User: How does this starting nanobody sit on its target, heat-shock protein HslJ from Aeromonadales?

Target: MKIAILSASALLLTACSSGPSTVDSNLMHHHWNLSAIDGEAIDTNIKSDLEIAEHLTINGLAGCNRFFGSATIENNRLLADPLANTKMLCAPEEQAIEQAVLTTLGTGAKINNKGEQLELIGEQHTLTYTLADWM

Starting design: EVQLVESGGGLVQPGGSLTLSCAASGFTISDNFMAWYRQAPGKKRELVAGIFSDGTTVYMDSVKGRFTISRDNAKNSVYLQMNSLRAEDTAVYYCATQPESYPSYDMVWGQGTLVTVSS

The two are predicted to dock like this:
Amino acid sequence: MKIAILSASALLLTACSSGPSTVDSNLMHHHWNLSAIDGEAIDTNIKSDLEIAEHLTINGLAGCNRFFGSATIENNRLLADPLANTKMLCAPEEQAIEQAVLTTLGTGAKINNKGEQLELIGEQHTLTYTLADWM
Amino acid sequence: EVQLVESGGGLVQPGGSLTLSCAASGFTISDNFMAWYRQAPGKKRELVAGIFSDGTTVYMDSVKGRFTISRDNAKNSVYLQMNSLRAEDTAVYYCATQPESYPSYDMVWGQGTLVTVSS
Repeated sequence: MKIAILSASALLLTACSSGPSTVDSNLMHHHWNLSAIDGEAIDTNIKSDLEIAEHLTINGLAGCNRFFGSATIENNRLLADPLANTKMLCAPEEQAIEQAVLTTLGTGAKINNKGEQLELIGEQHTLTYTLADWM
Repeated sequence: EVQLVESGGGLVQPGGSLTLSCAASGFTISDNFMAWYRQAPGKKRELVAGIFSDGTTVYMDSVKGRFTISRDNAKNSVYLQMNSLRAEDTAVYYCATQPESYPSYDMVWGQGTLVTVSS
């Protein structure tokens, strides 16, 4: 009696783009600290980070300004649109970092997730993030 | 416990107006970024409007000039005034925040309130 199963209904799951779930699970729900731009390490006293959270929202500290927005991940590319940020005047080095981060997120970047290191490869810049420790 | 409760959604004709409310508890809204997001069927959840602790507001381009985010710190509540509504504004609207008290990797969301713009 019970075996009528089958339920093919499960097929609905073929819907989608579950995208590379390993990439999604390692990318989302983690705190990423920016460590380098274009292969050059940033000053360790400057904090810049990002997180992609539930429902593909994205937030973080770009340079001295925080940003919040919506992410799209298609074909292994990340785009933050819309993206909003505060408008404080940063110190020059923070400003340069902020411009690189916001430009890369806002215009799109290829994702290269190596587990402990995340690269976002944009048209103008490559951002390298390191996975933050959990405590 | 941090909670956000939205209200004010409903059915409205194109060109109409609605005011959404978000009551917050468990934290102080004036110390945090508060935002409205929306999600239409089959689409990503997108930032609509936000208000930063210093009172600065931001809006997505398609709602700028039509929607206004505001807050009442004494009532610990955030509002979204939506004017000149269009069919494309139909979505579930969510109030959201990332409280400062700990580094949090997740946004805190309300349950959502449905806005339907239809003739």

Advisor: Numbering runs sequentially along each chain. The nanobody lies mainly against the target's strands, using framework as well as CDR loops. Framework Y37, R45 and W109 cover target H55 and T57, while binder K44 and the L47 backbone hydrogen-bond to target T72 and S70. Binder F33, F52 and V58 cover target F68 and A84 to T86, and CDR3 reaches target H31, E51 and N59. All structures and binding outcomes here are predicted, not measured.

User: What does F33V+V58A do to complex formation?

Advisor: Complex formation is predicted to be favoured. Both smaller side chains keep their partners: V33 in CDR1 touches target F68, and A58 in CDR2 touches target A84. Binder A35 and L47 now reach F68 too, although binder Y105 leaves target H31 and E51. Less bulk may let the surfaces settle closer. Both mutations carry forward.

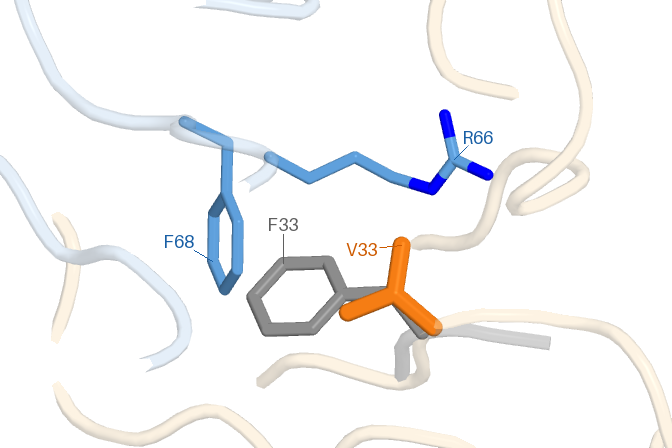
F33V beside target R66 and F68, with the old side chain gray, the new one orange and target residues blue. Only one of the repeated predictions is pictured each time, with dashes for its possible hydrogen bonds; the text goes by what most predictions agree on, which may be fewer bonds.

User: Is V33Y+S104E tolerated on top of that?

Advisor: No, predicted affinity falls. Binder positions 33 and 35 both lose target F68, perhaps because tyrosine is too large where valine fits. In CDR3, S104 only grazes target H31, E51, N59 and G60, and glutamate merely brushes target M135 instead. Neither mutation is kept.

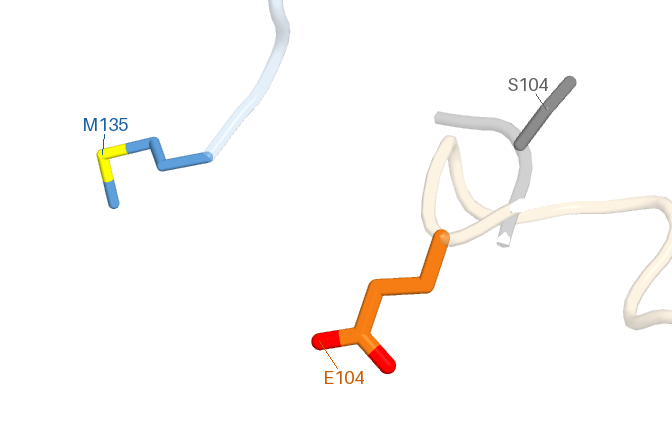
S104E near target M135, with the old binder laid onto the new pose.

User: I only have budget for designs expected to bind better. Does A35L+F52Y+S101D qualify?

Advisor: It doesn't; predicted binding drops sharply. Beforehand, binder A35 and F52 both touch target F68, and binder S101 skims target R66. The new design has no reliable placement, so crowding around F68 by the larger side chains is only a guess.

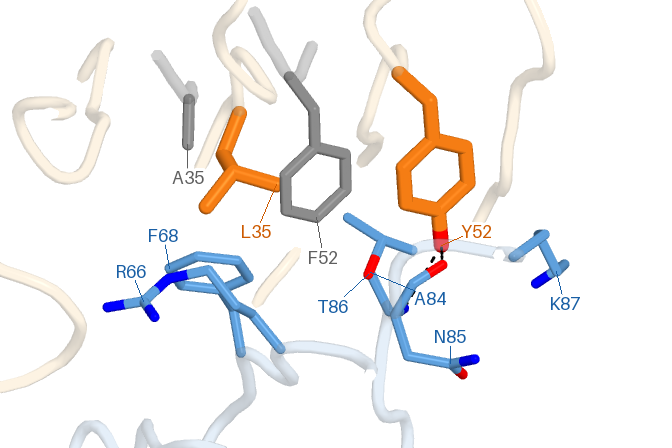
F52Y and A35L with target R66, F68 and A84 to K87.

User: Predict the effect of A35D+Y105W on complex formation.

Advisor: It is predicted to be strongly disfavoured, and no convincing complex emerges. Aspartate would put a charge where binder A35 meets the ring of target F68, which is usually costly. Tryptophan also enlarges a CDR3 residue that only brushes target N59, so either mutation could contribute.

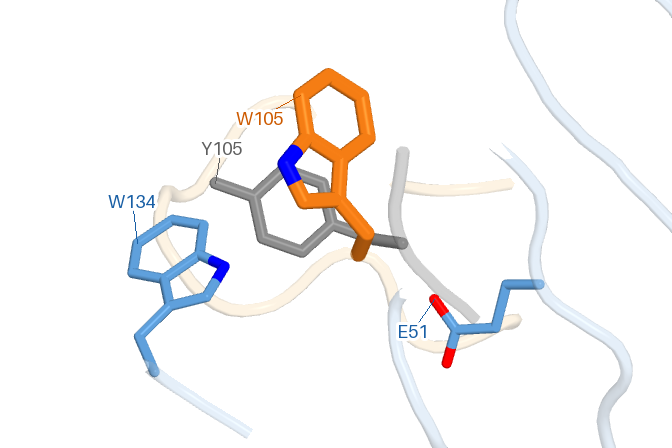
Y105W near target E51 and W134, with the variant laid onto the earlier design's pose.

User: Is P103Y tolerated?

Advisor: No, some affinity is predicted to be lost. P103 in CDR3 rests against target H31 and W134, and with tyrosine the binder's placement becomes uncertain. Proline restricts the backbone, so it may hold a loop shape that tyrosine cannot.

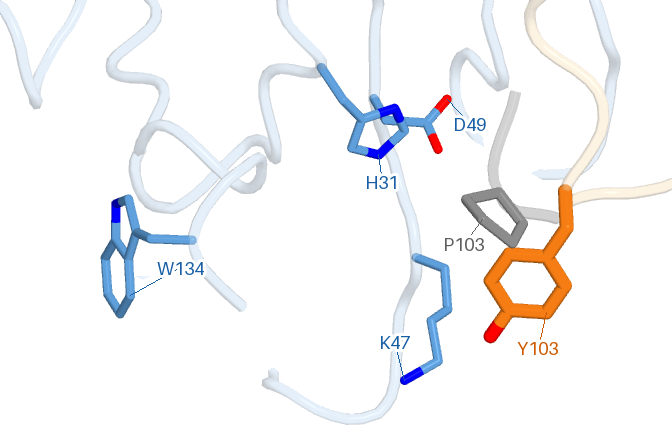
P103Y among target H31, K47, D49 and W134.

User: Does F52L earn a place in my budget?

Advisor: It does; predicted binding rises greatly. This CDR2 residue trades target F68 for A84 while keeping N85 and T86. Binder Y37 gains a hydrogen bond to target T57, and binder D54 reaches target T86. Binder L47 now touches target S70 without its backbone hydrogen bond, and binder W109 loses T57. Leucine plausibly fits this patch better than a broad, rigid ring while staying hydrophobic. This becomes the best design so far.

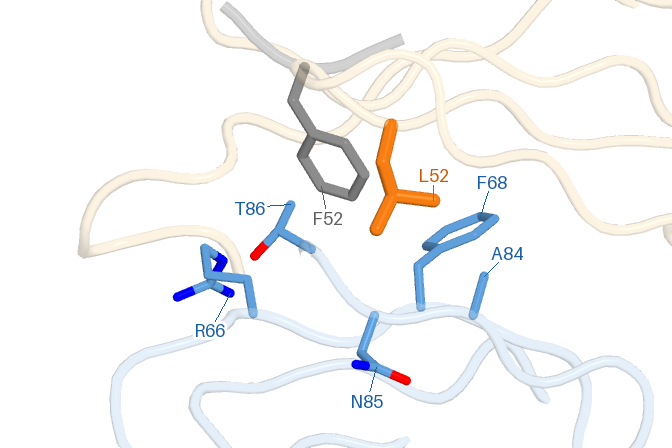
F52L with target R66, F68 and A84 to T86.

User: How does V33F+L52F+Y102R affect complex formation?

Advisor: The prediction strongly disfavours it. Both restored phenylalanines touch target F68, but the binder shifts, losing A35's contact with that ring, Y37's hydrogen bond to target T57 and L47's contact with target S70. Arginine also gives up binder Y102's contact with target H31. Renewed crowding is plausible, though the mutations cannot be separated.

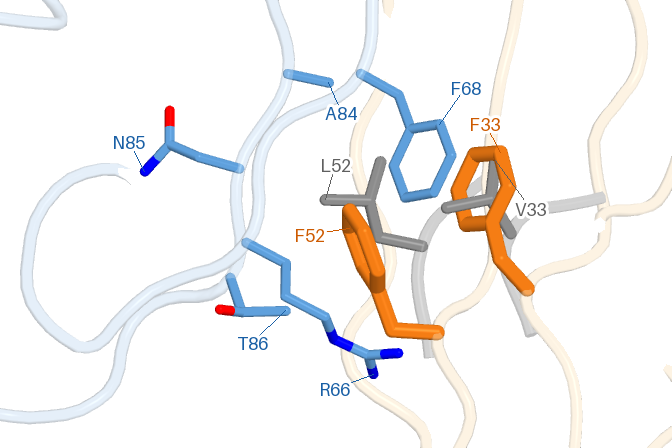
L52F and V33F beside target R66, F68 and A84 to T86.

User: Can the binder tolerate E100W+Y105Q?

Advisor: No, a large affinity loss is predicted. In the best design so far, binder E100 lies against target R66 and makes a backbone hydrogen bond to it, while binder Y105 hydrogen-bonds to target H31 and touches target E51. The variant cannot be placed with confidence. Losing an acid beside arginine and a ring beside histidine may unseat CDR3.

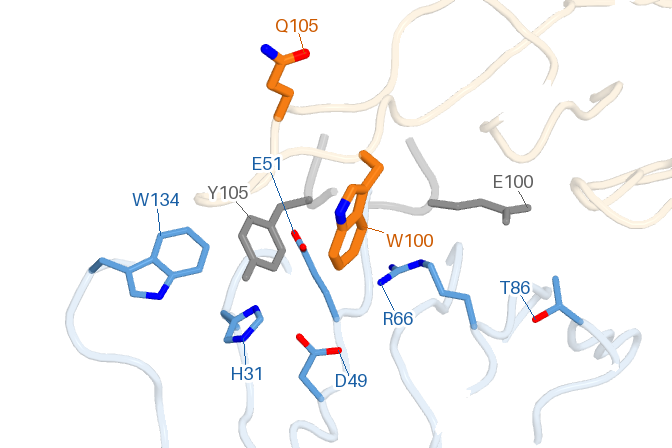
Y105Q and E100W near target H31, E51 and R66, with the variant laid onto the earlier design's pose.

User: Does V33I+L52F+E100K qualify as an improvement?

Advisor: It doesn't; modelled binding falls steeply, with no dependable arrangement to inspect. Isoleucine adds bulk where binder V33 meets target F68, phenylalanine undoes the favourable leucine, and lysine brings positive charge toward target R66. Any of these could hurt.

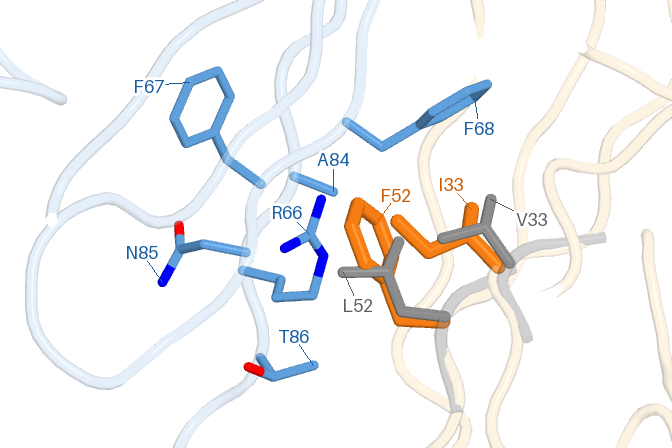
L52F and V33I near target R66 to F68 and A84 to T86, with the variant laid onto the earlier design's pose.

User: What is the prediction for D54H?

Advisor: Complex formation is expected to be heavily disfavoured. D54 in CDR2 touches target T86 and hydrogen-bonds to the backbone of target K87. With histidine, no clear binding position emerges. A compact carboxylate is a good acceptor for a backbone NH, and the larger ring probably cannot reproduce that geometry.

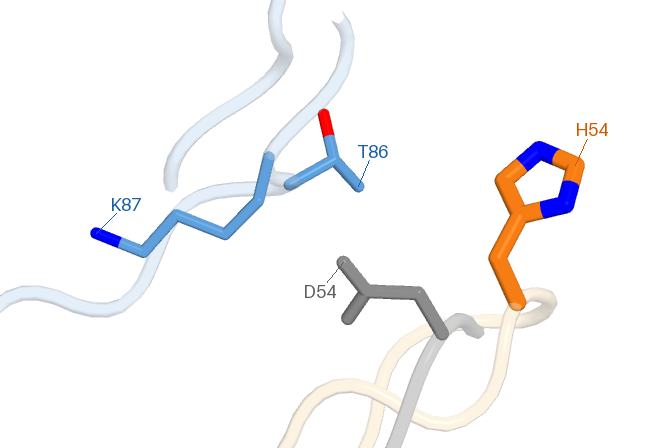
D54H beside target T86 and K87.

User: Is D54A tolerated?

Advisor: No, predicted affinity is much lower. Alanine holds neither target T86 nor K87, and binder Y105 loses packing against target H31, although binder A58 gains target A84. Since both a small and a large replacement do badly, the aspartate's own interactions seem to matter.

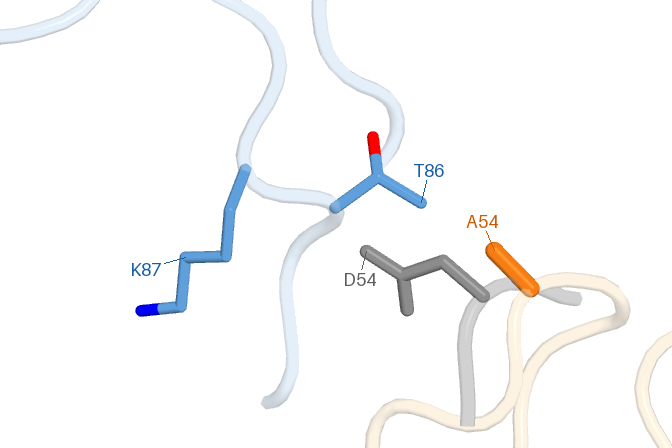
D54A beside target T86 and K87.

User: Is Q98Y worth my budget?

Advisor: It isn't; predicted binding goes down. Tyrosine at this CDR3 position touches target N59 and F68 just as glutamine does, while binder Y105 loses packing against target H31. The ring may nudge the loop, but the contacts offer no firm explanation.

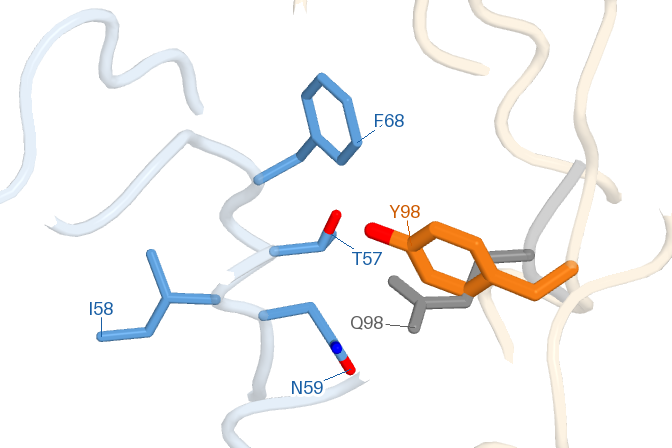
Q98Y with target T57, I58, N59 and F68.

User: Predict how L52F+D106S changes complex formation.

Advisor: It is predicted to be far less favourable. Phenylalanine keeps target A84 to T86 and adds R66, F67 and F68, but binder D54 loses its hydrogen bond to target K87, among other rearrangements. Binder position 106 has no lasting contact either way. Given the result for F52L alone, the ring is the likelier cause: touching more residues need not mean fitting better.

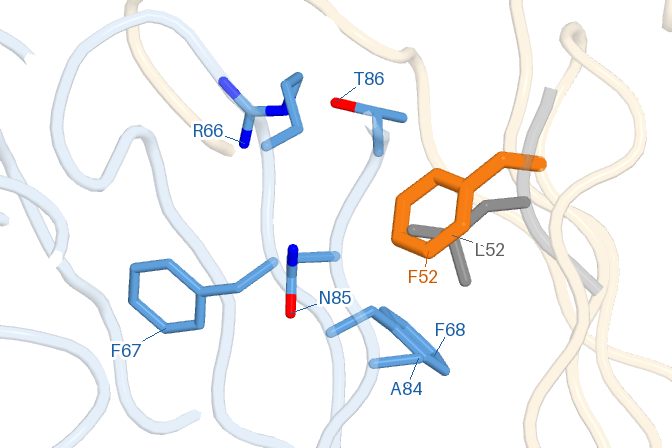
L52F between target R66 to F68 and A84 to T86.

User: Is L52Q+Y102L+M107H tolerated?

Advisor: No, computed affinity drops a long way. Beforehand, binder L52 sits on target A84 to T86, Y102 on target H31, and M107 on target E54 and T57. Making two hydrophobic contact residues polar may be costly, but without a trustworthy complex the cause stays open.

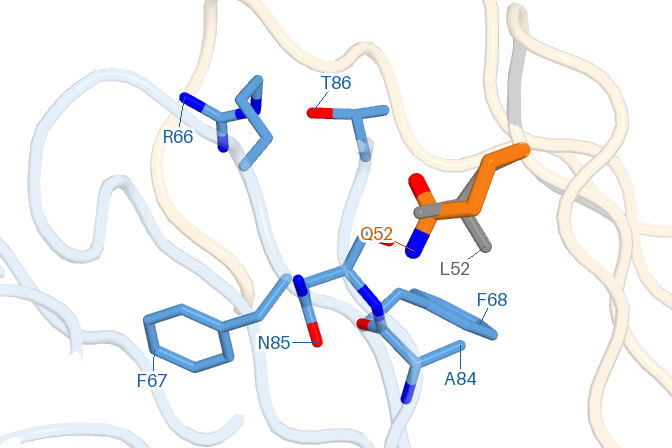
L52Q near target R66 to F68 and A84 to T86, with the variant laid onto the earlier design's pose.

User: Does E100S+Y105R make the cut?

Advisor: It doesn't; binding is predicted to be much weaker, and the binder finds no well-defined position. Serine removes the acid next to target R66, and arginine replaces the ring against target H31 and E51. These two binder positions again change together, so their separate importance is unknown.

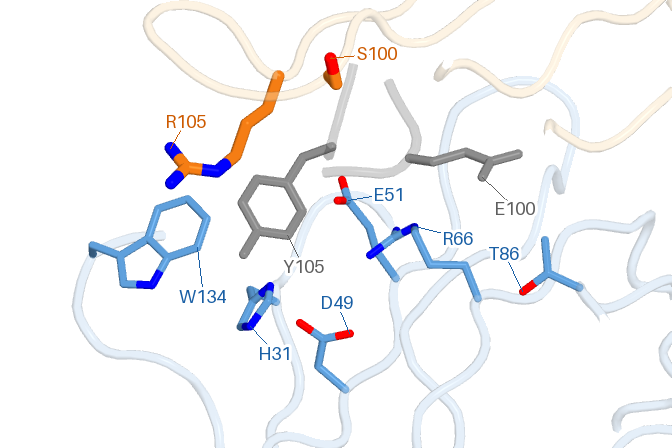
Y105R and E100S near target H31, E51 and R66, with the variant laid onto the earlier design's pose.

User: What does N32D+T56Q+Y102R do to complex formation?

Advisor: It is predicted to be favoured, and all three mutations are kept. In CDR2, T56 only skims target A84, N85 and K87, whereas the longer glutamine rests on target T86 and M88. Binder position 32 makes no stable contact before or after, and R102 lets go of target H31. The binder shifts: its K44 gains hydrogen bonds to the backbone of target S70 and D81, and its Y37 touches target T57 without a hydrogen bond. Binder L47 and L52 lose packing against target S70 and A84. Glutamine's reach may help, but no mutation can be credited alone.

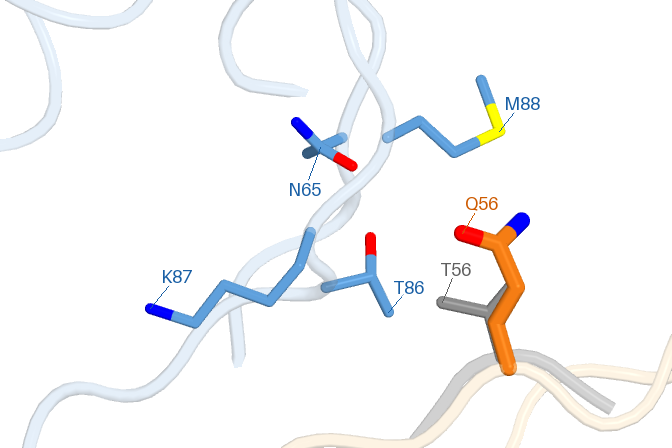
T56Q with target N65, T86, K87 and M88, the old binder laid onto the new pose.

User: Which design is best overall?

Advisor: The one carrying N32D+F33V+F52L+T56Q+V58A+Y102R. It is predicted to bind far better than the start, with a confidently modelled interface.

Final design: EVQLVESGGGLVQPGGSLTLSCAASGFTISDDVMAWYRQAPGKKRELVAGILSDGQTAYMDSVKGRFTISRDNAKNSVYLQMNSLRAEDTAVYYCATQPESRPSYDMVWGQGTLVTVSS

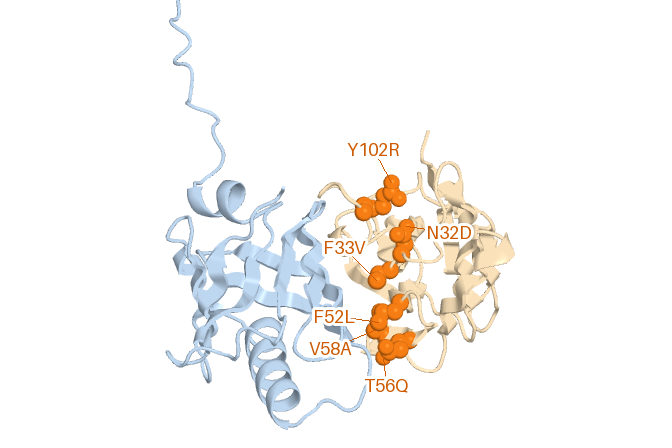
The whole final complex, with the target pale blue, the binder pale orange and side chains that differ from the start as orange spheres.

User: What does this target want from a binder?

Advisor: The predictions favour modest hydrophobic side chains around target F68 and A84 to T86: binder V33, A58 and above all L52, the only gain traced to a single mutation. Nearby, they prefer aspartate at binder 54 to histidine or alanine, although its bond to target K87 is not evident in the final complex, and they accommodate glutamine at 56.

The framework carries much of the rest, though its contact residues go unmutated: binder Y37, R45 and W109 lie over target H55 and T57, with K44 and L47 hydrogen-bonding near target S70. In CDR3, the predictions favour keeping Q98 and P103 and, on evidence from combined mutations only, aromatic Y105 and acidic E100, which ends up in a salt bridge with target R66.

They argue against phenylalanine at binder 52 and tyrosine at 98 or 103, and more tentatively against rings at 33, bulk or charge at 35, and positive charge facing target R66.